Designing a minibinder for ribosomal protein L22

The target is 50S ribosomal protein L22 from Candidatus Tremblaya phenacola.

Target sequence: MNTKVIYRCIQMSAQKVRSLSRGLNNVSASKATDILSFHKRKAACLLKRLIQSAVQNIVYIHSTNVTNLKIKAINVDKASSRLKPSPRAKGRVNYLEKQSCHVSIIIEVS

Starting minibinder: QHHEEKRINAEFFKLFELAMTKGGKEKPELLKKLSELAKKSDNDYYKQALENIEYFLKLGIEIEIEQ

The predicted pose of the binder on its target:
């Protein structure tokens, strides 16, 4: 049985999250947390927190134990970019793209 | 004691779900209630759950659960 937890409006580029997520398919929730704990990058800390929160919700919903949870897949979608004005010479304004993403964690419950 | 722990667990995660729901503005009152429940238990699991909620709400992250 699969439960999908969707996190929207994450201020992180999809590419950074995807690079970390590729190694987590079909890995137990506990092992995924351990793997991400060895990375010091901001995206790894973020993804670890997303997994921890998903696990906590599923343990409650299905009255199960964390040992019964396995990460089936992590899907990352690019979200709408926001533009931030950046003043430039000669009275022009440039815009900096602020990337965001949506992360879906699909957890298989035994 | 076992019945009290089960009751604390159920109430904690009911309030947790309300704090995390779509459209959601988690309210300081919900966080206060969650903190009070966590103090009644010496289980670090509740403390970690509170830290994660605060992190997501501070960042404006929206959460939806599908089954």
């Amino acid at each position: 049985m699969n439960t999908k937890v969707i996190y929207r409006c994450i201020q992180m580029s999809a590419q950074k999250v995807r690079s970390l997520s590729r190694g987590l398919n079909n890995v137990s929730a506990s092992k995924a947390t351990d793997i991400l704990s060895f990375h010091k990058r901001k995206a790894a800390c973020l993804l670890k927190r997303l997994i921890q929160s998903a696990v906590q919700n599923i343990v409650y919903i299905h009255s199960t134990n964390v040992t019964n949870l396995k990460i089936k897949a992590i899907n990352v979608d690019k979200a709408s970019s926001r533009l931030k004005p950046s003043p430039r010479a000669k009275g022009r304004v440039n815009y900096l793209e602020k990337q965001s993403c949506h992360v879906s964690i699909i957890i298989e419950v035994s | 004691q076992h019945h009290e722990e089960k009751r604390i667990n159920a109430e904690f995660f009911k309030l947790f779900e309300l704090a995390m729901t779509k459209g959601g503005k988690e309210k300081p009152e919900l966080l206060k209630k969650l903190s009070e429940l966590a103090k009644k238990s010496d289980n670090d699991y509740y403390k970690q759950a509170l830290e994660n909620i605060e992190y997501f709400l501070k960042l404006g992250i929206e959460i939806e659960i599908e089954q």

Every structure and outcome here is a computed prediction, and none has been verified by measurement.

1. With M20->T, I61->E and E62->W, predicted affinity stands far below that of the starting design. The variant has no reliable modelled position on the target. Originally, the binder's loop residue I61 rests against target Y7 and I10, strand residue E62 makes a backbone hydrogen bond with target R8, and M20, in helix 1, has no lasting contact. A charge in place of the greasy I61 is a plausible culprit, though the three mutations cannot be separated.

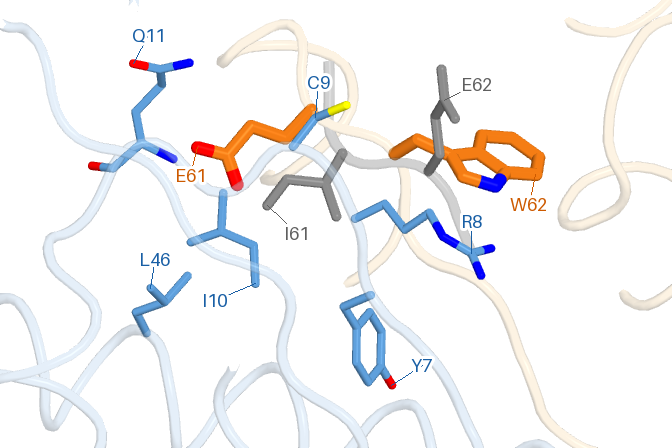
I61->E and E62->W laid onto the earlier design's pose near target Y7, R8 and I10, with old side chains gray, new ones orange and target residues blue. Throughout, dashed lines are the polar contacts of just the one model drawn; the text counts only contacts that most of the models share.

2. The Q48->E, F56->Y, I65->Y variant is predicted to bind worse than the starting design, still the current lead. Its placement is uncertain, so only the old contacts offer clues. In binder helix 3, Q48 grazes target Q52 and Q56, while F56 lies against Y7, R49, L50 and S53. On the binder's strand, I65 meets target V5, N57 and I61. The tyrosines may bring unwelcome bulk and hydroxyl groups to these sites.

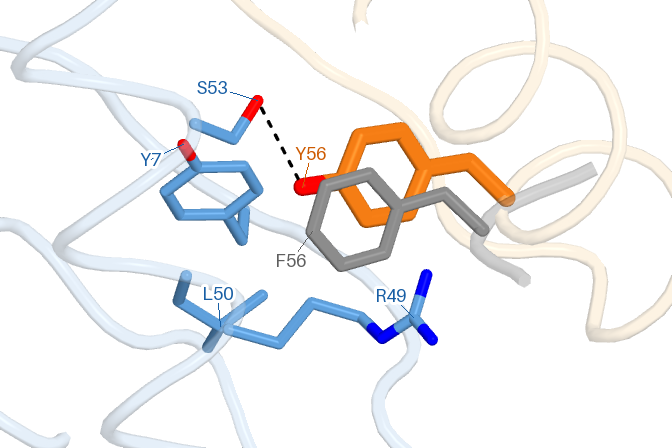
F56->Y beside target Y7, R49, L50 and S53.

3. If I53->L, Y55->F and E66->Q go ahead, the current lead is expected to be outperformed as a binder. The contacts do not explain why. In binder helix 3, position 53 still has no regular partner, and F55 covers target L46 and R49 as the tyrosine did. On the strand, Q66 keeps the backbone hydrogen bond to target K4 and the contact with I6. All three mutations carry forward.

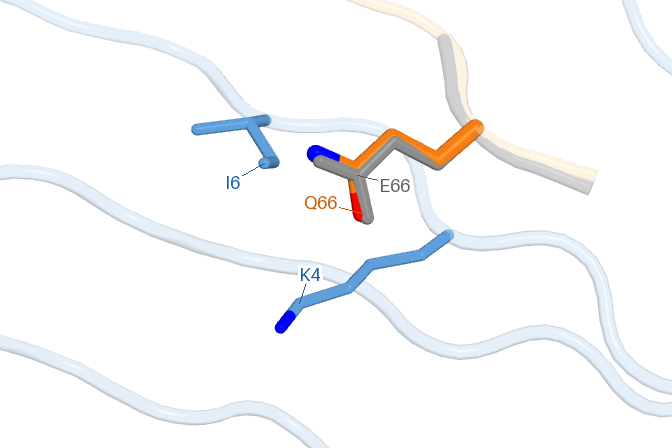
E66->Q beside target K4 and I6.

4. F56->K appears, in the model, to impair binding severely. The phenylalanine sits against target Y7, R49, L50 and S53, and with lysine there the binder finds no dependable placement. This mutation comes alone, so the cause is clear. The likely reason is that lysine puts a positive charge on a largely hydrophobic patch, next to the already positive R49.

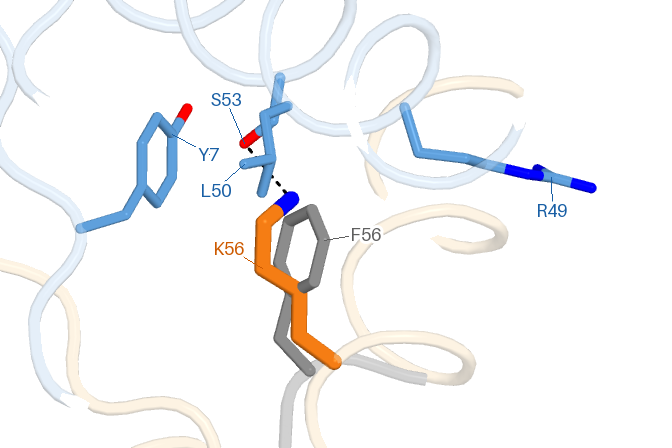
F56->K among target Y7, R49, L50 and S53.

5. After F16->M, E17->Q and F56->I, predicted affinity rises above that of the current lead. The binder's I56 keeps target Y7 and L50 but gives up R49 and S53. In helix 1, M16 touches target N57 more lightly than F16 did, and Q17 begins to brush target I61. Binder Q48 loses a hydrogen bond to target Q56. Thinner contacts do not explain a gain, though a compact hydrophobic residue may fit position 56 better. All three mutations are kept.

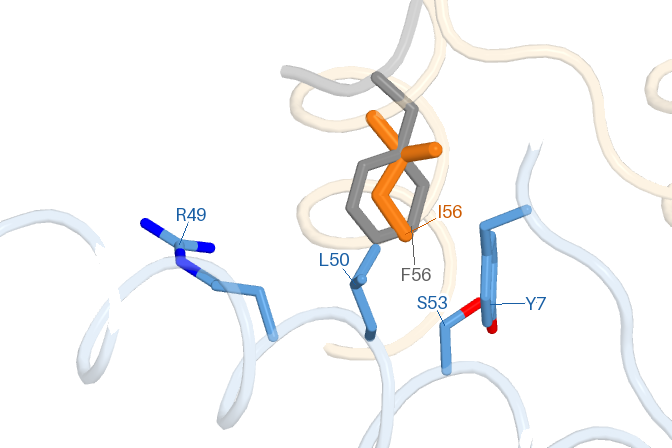
F56->I with target Y7, R49, L50 and S53.

6. The Y45->H, N52->S, I61->V variant is expected to bind much worse than the current lead. In binder helix 3, Y45 lies against target Q56 and hydrogen-bonds to its backbone, whereas histidine hardly reaches it. N52 hydrogen-bonds to target R49 and Q56, but serine only nestles against S53. In the loop, V61 keeps target I10 and loses Y7. New contacts with target S53, L46 and R8 arise elsewhere, but seemingly cannot make up for three shortened side chains.

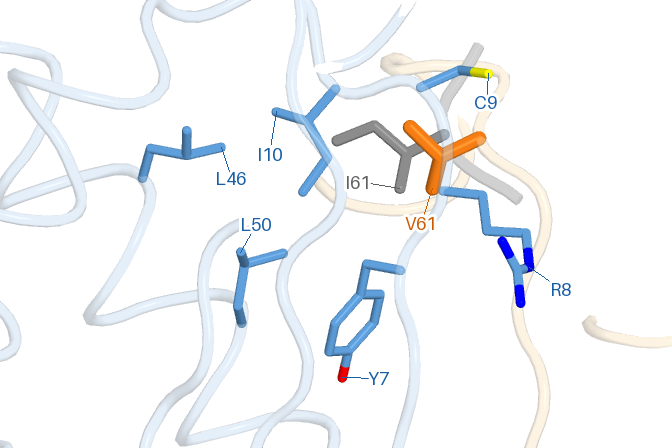
I61->V near target Y7 and I10.

7. Should A49->L, N52->L and F55->M be adopted, the current lead is predicted to remain by far the better binder. The model cannot settle on a position for this variant. All three sites lie in binder helix 3, where A49 skims target Q56, N52 hydrogen-bonds to R49 and Q56, and F55 leans on R49. A leucine side chain cannot make asparagine's hydrogen bonds, which may account for part of the drop.

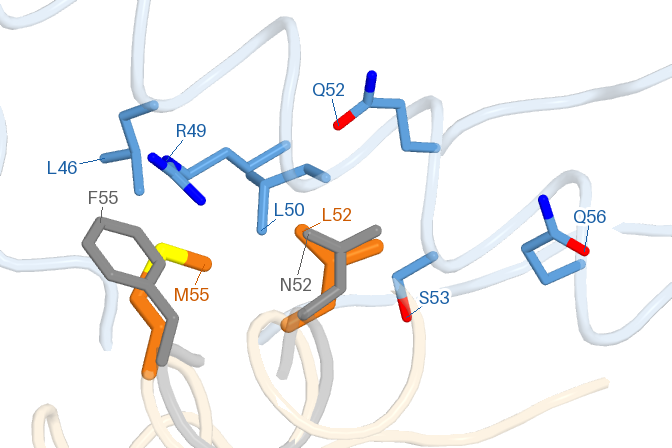
N52->L and F55->M facing target L46, R49 and Q56.

8. Q17->F, I56->M and L59->M appear to weaken modelled binding greatly. In binder helix 1, F17 trades a faint touch on target I61 for packing against Y60. In helix 3, M56 keeps target Y7 and L50 and adds S53, while M59 loses leucine's slight contact with L46. These contacts leave the loss unexplained, although flexible methionines may pay more to hold still than the branched residues they replace.

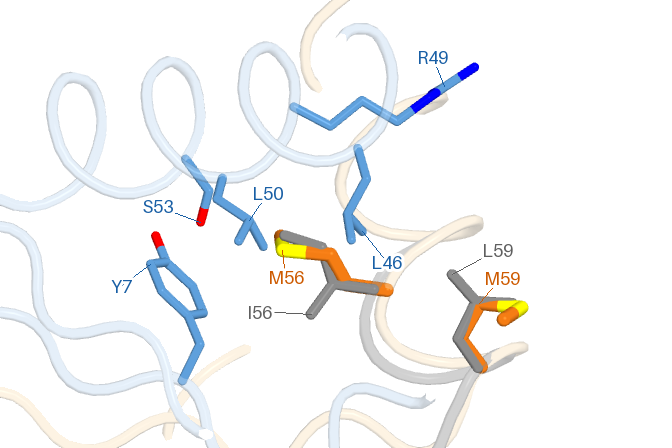
I56->M and L59->M near target Y7, L46, L50 and S53.

9. Predicted affinity after F13->R falls below that of the current lead. F13, in binder helix 1, spans target Q56 and Y60, and arginine retains only Y60. The surroundings shift too: binder F12 and M16 reach Y60 and M20 reaches N57, but I65 loses target N57 and I61. The aromatic ring seems to seat this helix in a way that also preserves the strand's packing.

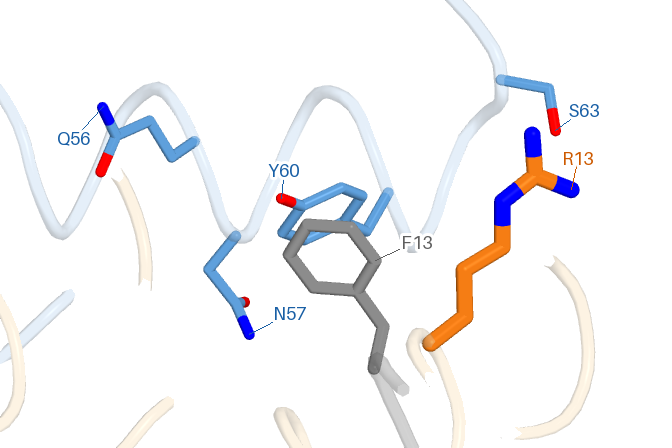
F13->R beside target Q56, N57 and Y60.

10. The M20->Q, E62->K, I63->V variant is predicted to bind the target less well. In binder helix 1, Q20 turns a glancing contact with target N57 into a hydrogen bond, and M16 settles against N57 too. On the strand, K62 keeps its backbone bond to target R8 and adds C9, and V63 still meets Y7. However, binder I56 loses Y7. Looser packing around that tyrosine, or a positive charge near R8, could outweigh the additions.

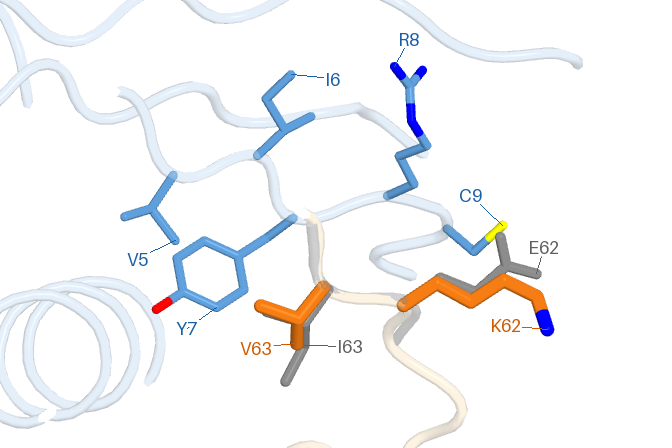
E62->K and I63->V along target Y7, R8 and C9.

11. If I63->F goes ahead, the current lead is predicted to stay much the stronger binder. On the binder's strand, isoleucine contacts target Y7, while phenylalanine also reaches V5 and N57. Its neighbours pay for that reach, with E64 losing its packing against target I6 and I65 losing target I61. The ring is probably too bulky and disturbs the fit of the strand.

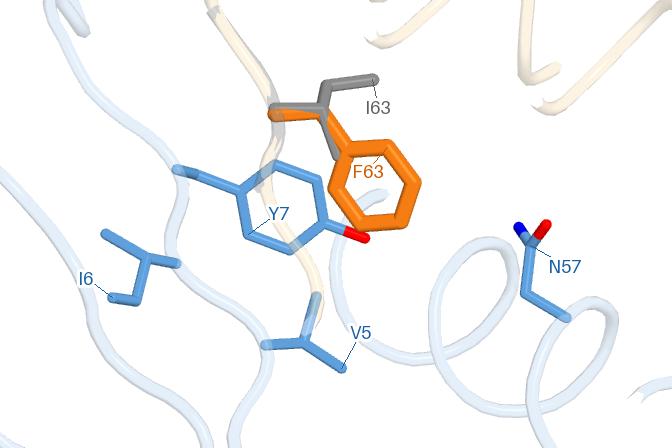
I63->F among target V5, I6, Y7 and N57.

12. A10->T, L59->F and E64->G appear to cut predicted binding sharply. On the binder's strand, E64 lies against target I6 and forms a salt bridge with R8. Glycine keeps only the backbone hydrogen bond to I6, and it tends to destabilize strands, making it the leading suspect. Meanwhile T10, in helix 1, grazes target Y60 as alanine did. In helix 3, F59 loses a light touch on target L46, and I56 loses Y7.

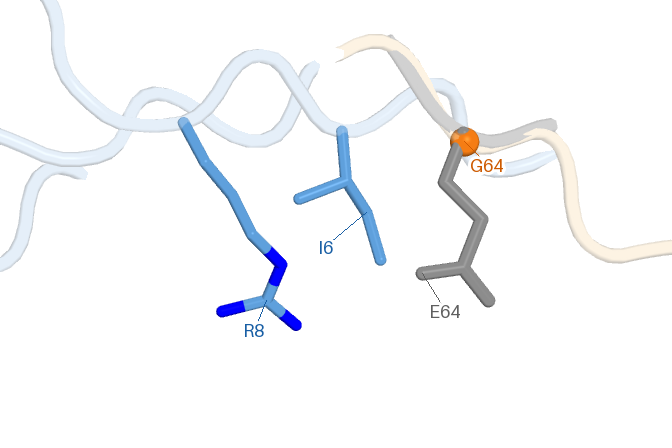
E64->G opposite target I6 and R8.

13. With A10->V, F55->E and I65->N, computed affinity lands far below that of the current lead. The binder's I65 fits against target V5, N57 and I61, but polar asparagine merely brushes K4, V5 and N57. V10 loses a faint contact with target Y60. E55 still lies against target R49, with no salt bridge evident despite the opposite charges. Giving up hydrophobic surface at 55 and 65 is a reasonable explanation.

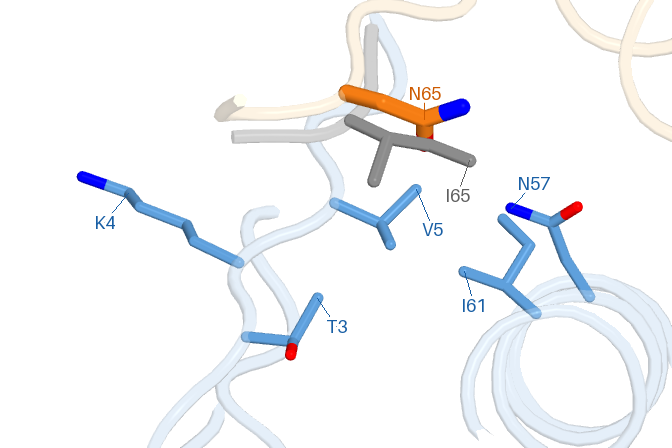
I65->N near target K4, V5, N57 and I61.

14. The N52->E, I61->L, Q67->M variant is expected to bind far worse, and its position on the target is unresolved. In the current lead, N52 hydrogen-bonds to target R49 and Q56, loop residue I61 covers Y7 and I10, and the terminal Q67 just reaches target N2, T3 and I61. Glutamate is longer than asparagine and leucine branches differently from isoleucine, so either could spoil a close fit.

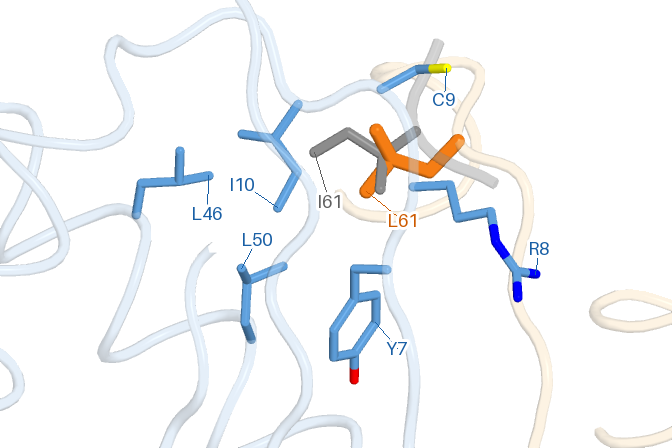
I61->L beside target Y7 and I10.

15. If M16->R, I61->Y and E62->W are made, the current lead is expected to be the better binder by a wide margin. No trustworthy complex emerges. The binder's M16 lightly touches target N57, I61 rests on Y7 and I10, and E62 pairs with the backbone of R8. Two large aromatics may crowd the junction of loop and strand. E62->W also features in trial 1, but never alone, so its share is unknown.

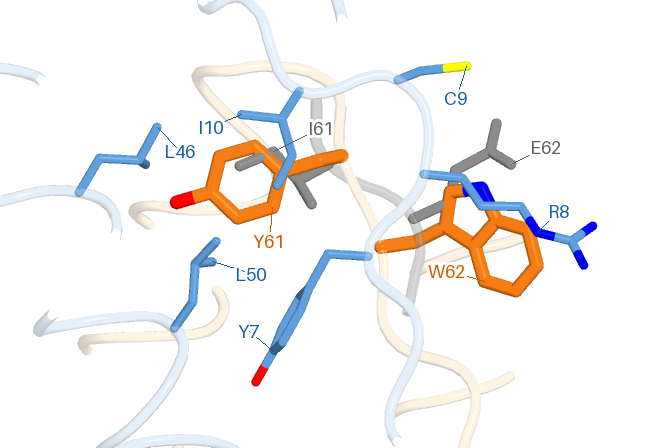
I61->Y and E62->W near target Y7, R8 and I10.

16. A49->T appears to have no real effect on predicted binding. In binder helix 3, threonine sits more fully against target Q56 than alanine does, and binder N9 picks up target Y60. There seems to be room for a slightly larger side chain, but no reward for it. The current lead keeps A49.

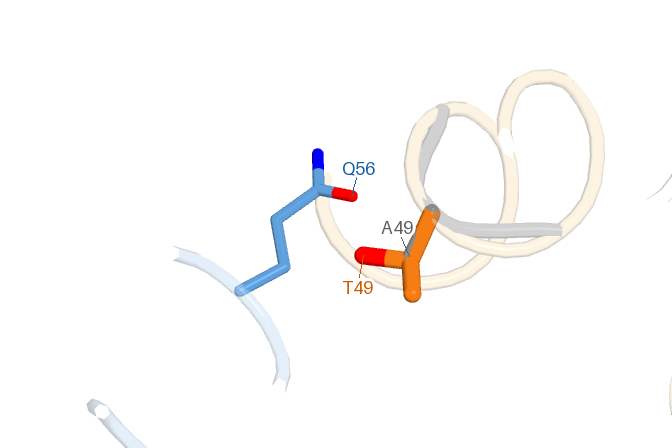
A49->T next to target Q56.

17. After E51->S, predicted affinity stands above that of the current lead. In binder helix 3, glutamate only skims target R49, whereas serine hydrogen-bonds to it. Binder Q48 also regains its hydrogen bond to target Q56. A short, well-placed hydroxyl seems to serve this arginine better than a long acidic side chain that hardly engages it. The mutation is kept.

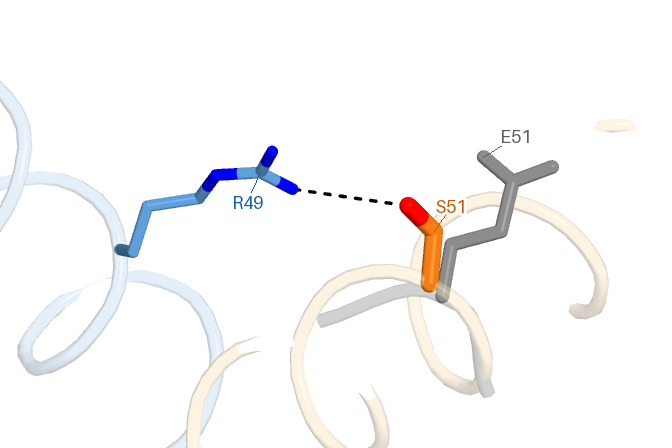
E51->S beside target R49.

The best design overall comes from trial 17 and carries F16->M, E17->Q, E51->S, I53->L, Y55->F, F56->I and E66->Q. It is predicted to bind far better than the starting design, with a confidently modelled interface.

Final sequence: QHHEEKRINAEFFKLMQLAMTKGGKEKPELLKKLSELAKKSDNDYYKQALSNLEFILKLGIEIEIQQ

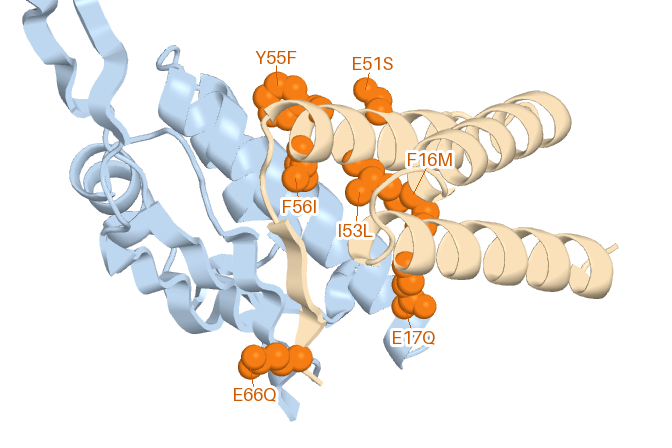
The final complex, with the target pale blue, the binder pale orange and side chains that differ from the start as orange spheres.

So what does this target want? The predictions favor a binder strand paired with the target's own, with positions 62, 64 and 66 hydrogen-bonding to the backbone of target R8, I6 and K4. Glutamate at 64 adds a salt bridge to R8.

Alongside that strand, they favor compact hydrophobic side chains. Binder isoleucines at 56, 61 and 63 gather around target Y7, with 56 also reaching L50 and 61 reaching I10, while binder I65 covers target V5, N57 and I61. Every variant that replaces binder I61 or I65 is predicted to fare worse, though always with other mutations present.

Against the target's helix, the favored design uses aromatics: F13 on target Q56 and Y60, Y45 on Q56, and F55 on L46 and R49. Neutral polar residues supply the hydrogen bonds, with Q48 reaching target Q56, S51 reaching R49, and N52 reaching R49 and Q52.

The clearest things to avoid on the binder are lysine at 56, arginine at 13 and a bulky ring at 63. Grouped mutations also caution against replacing N52 or removing the side chain at 64. Extra contacts alone are a poor guide, since several variants gain them and are still predicted to bind worse.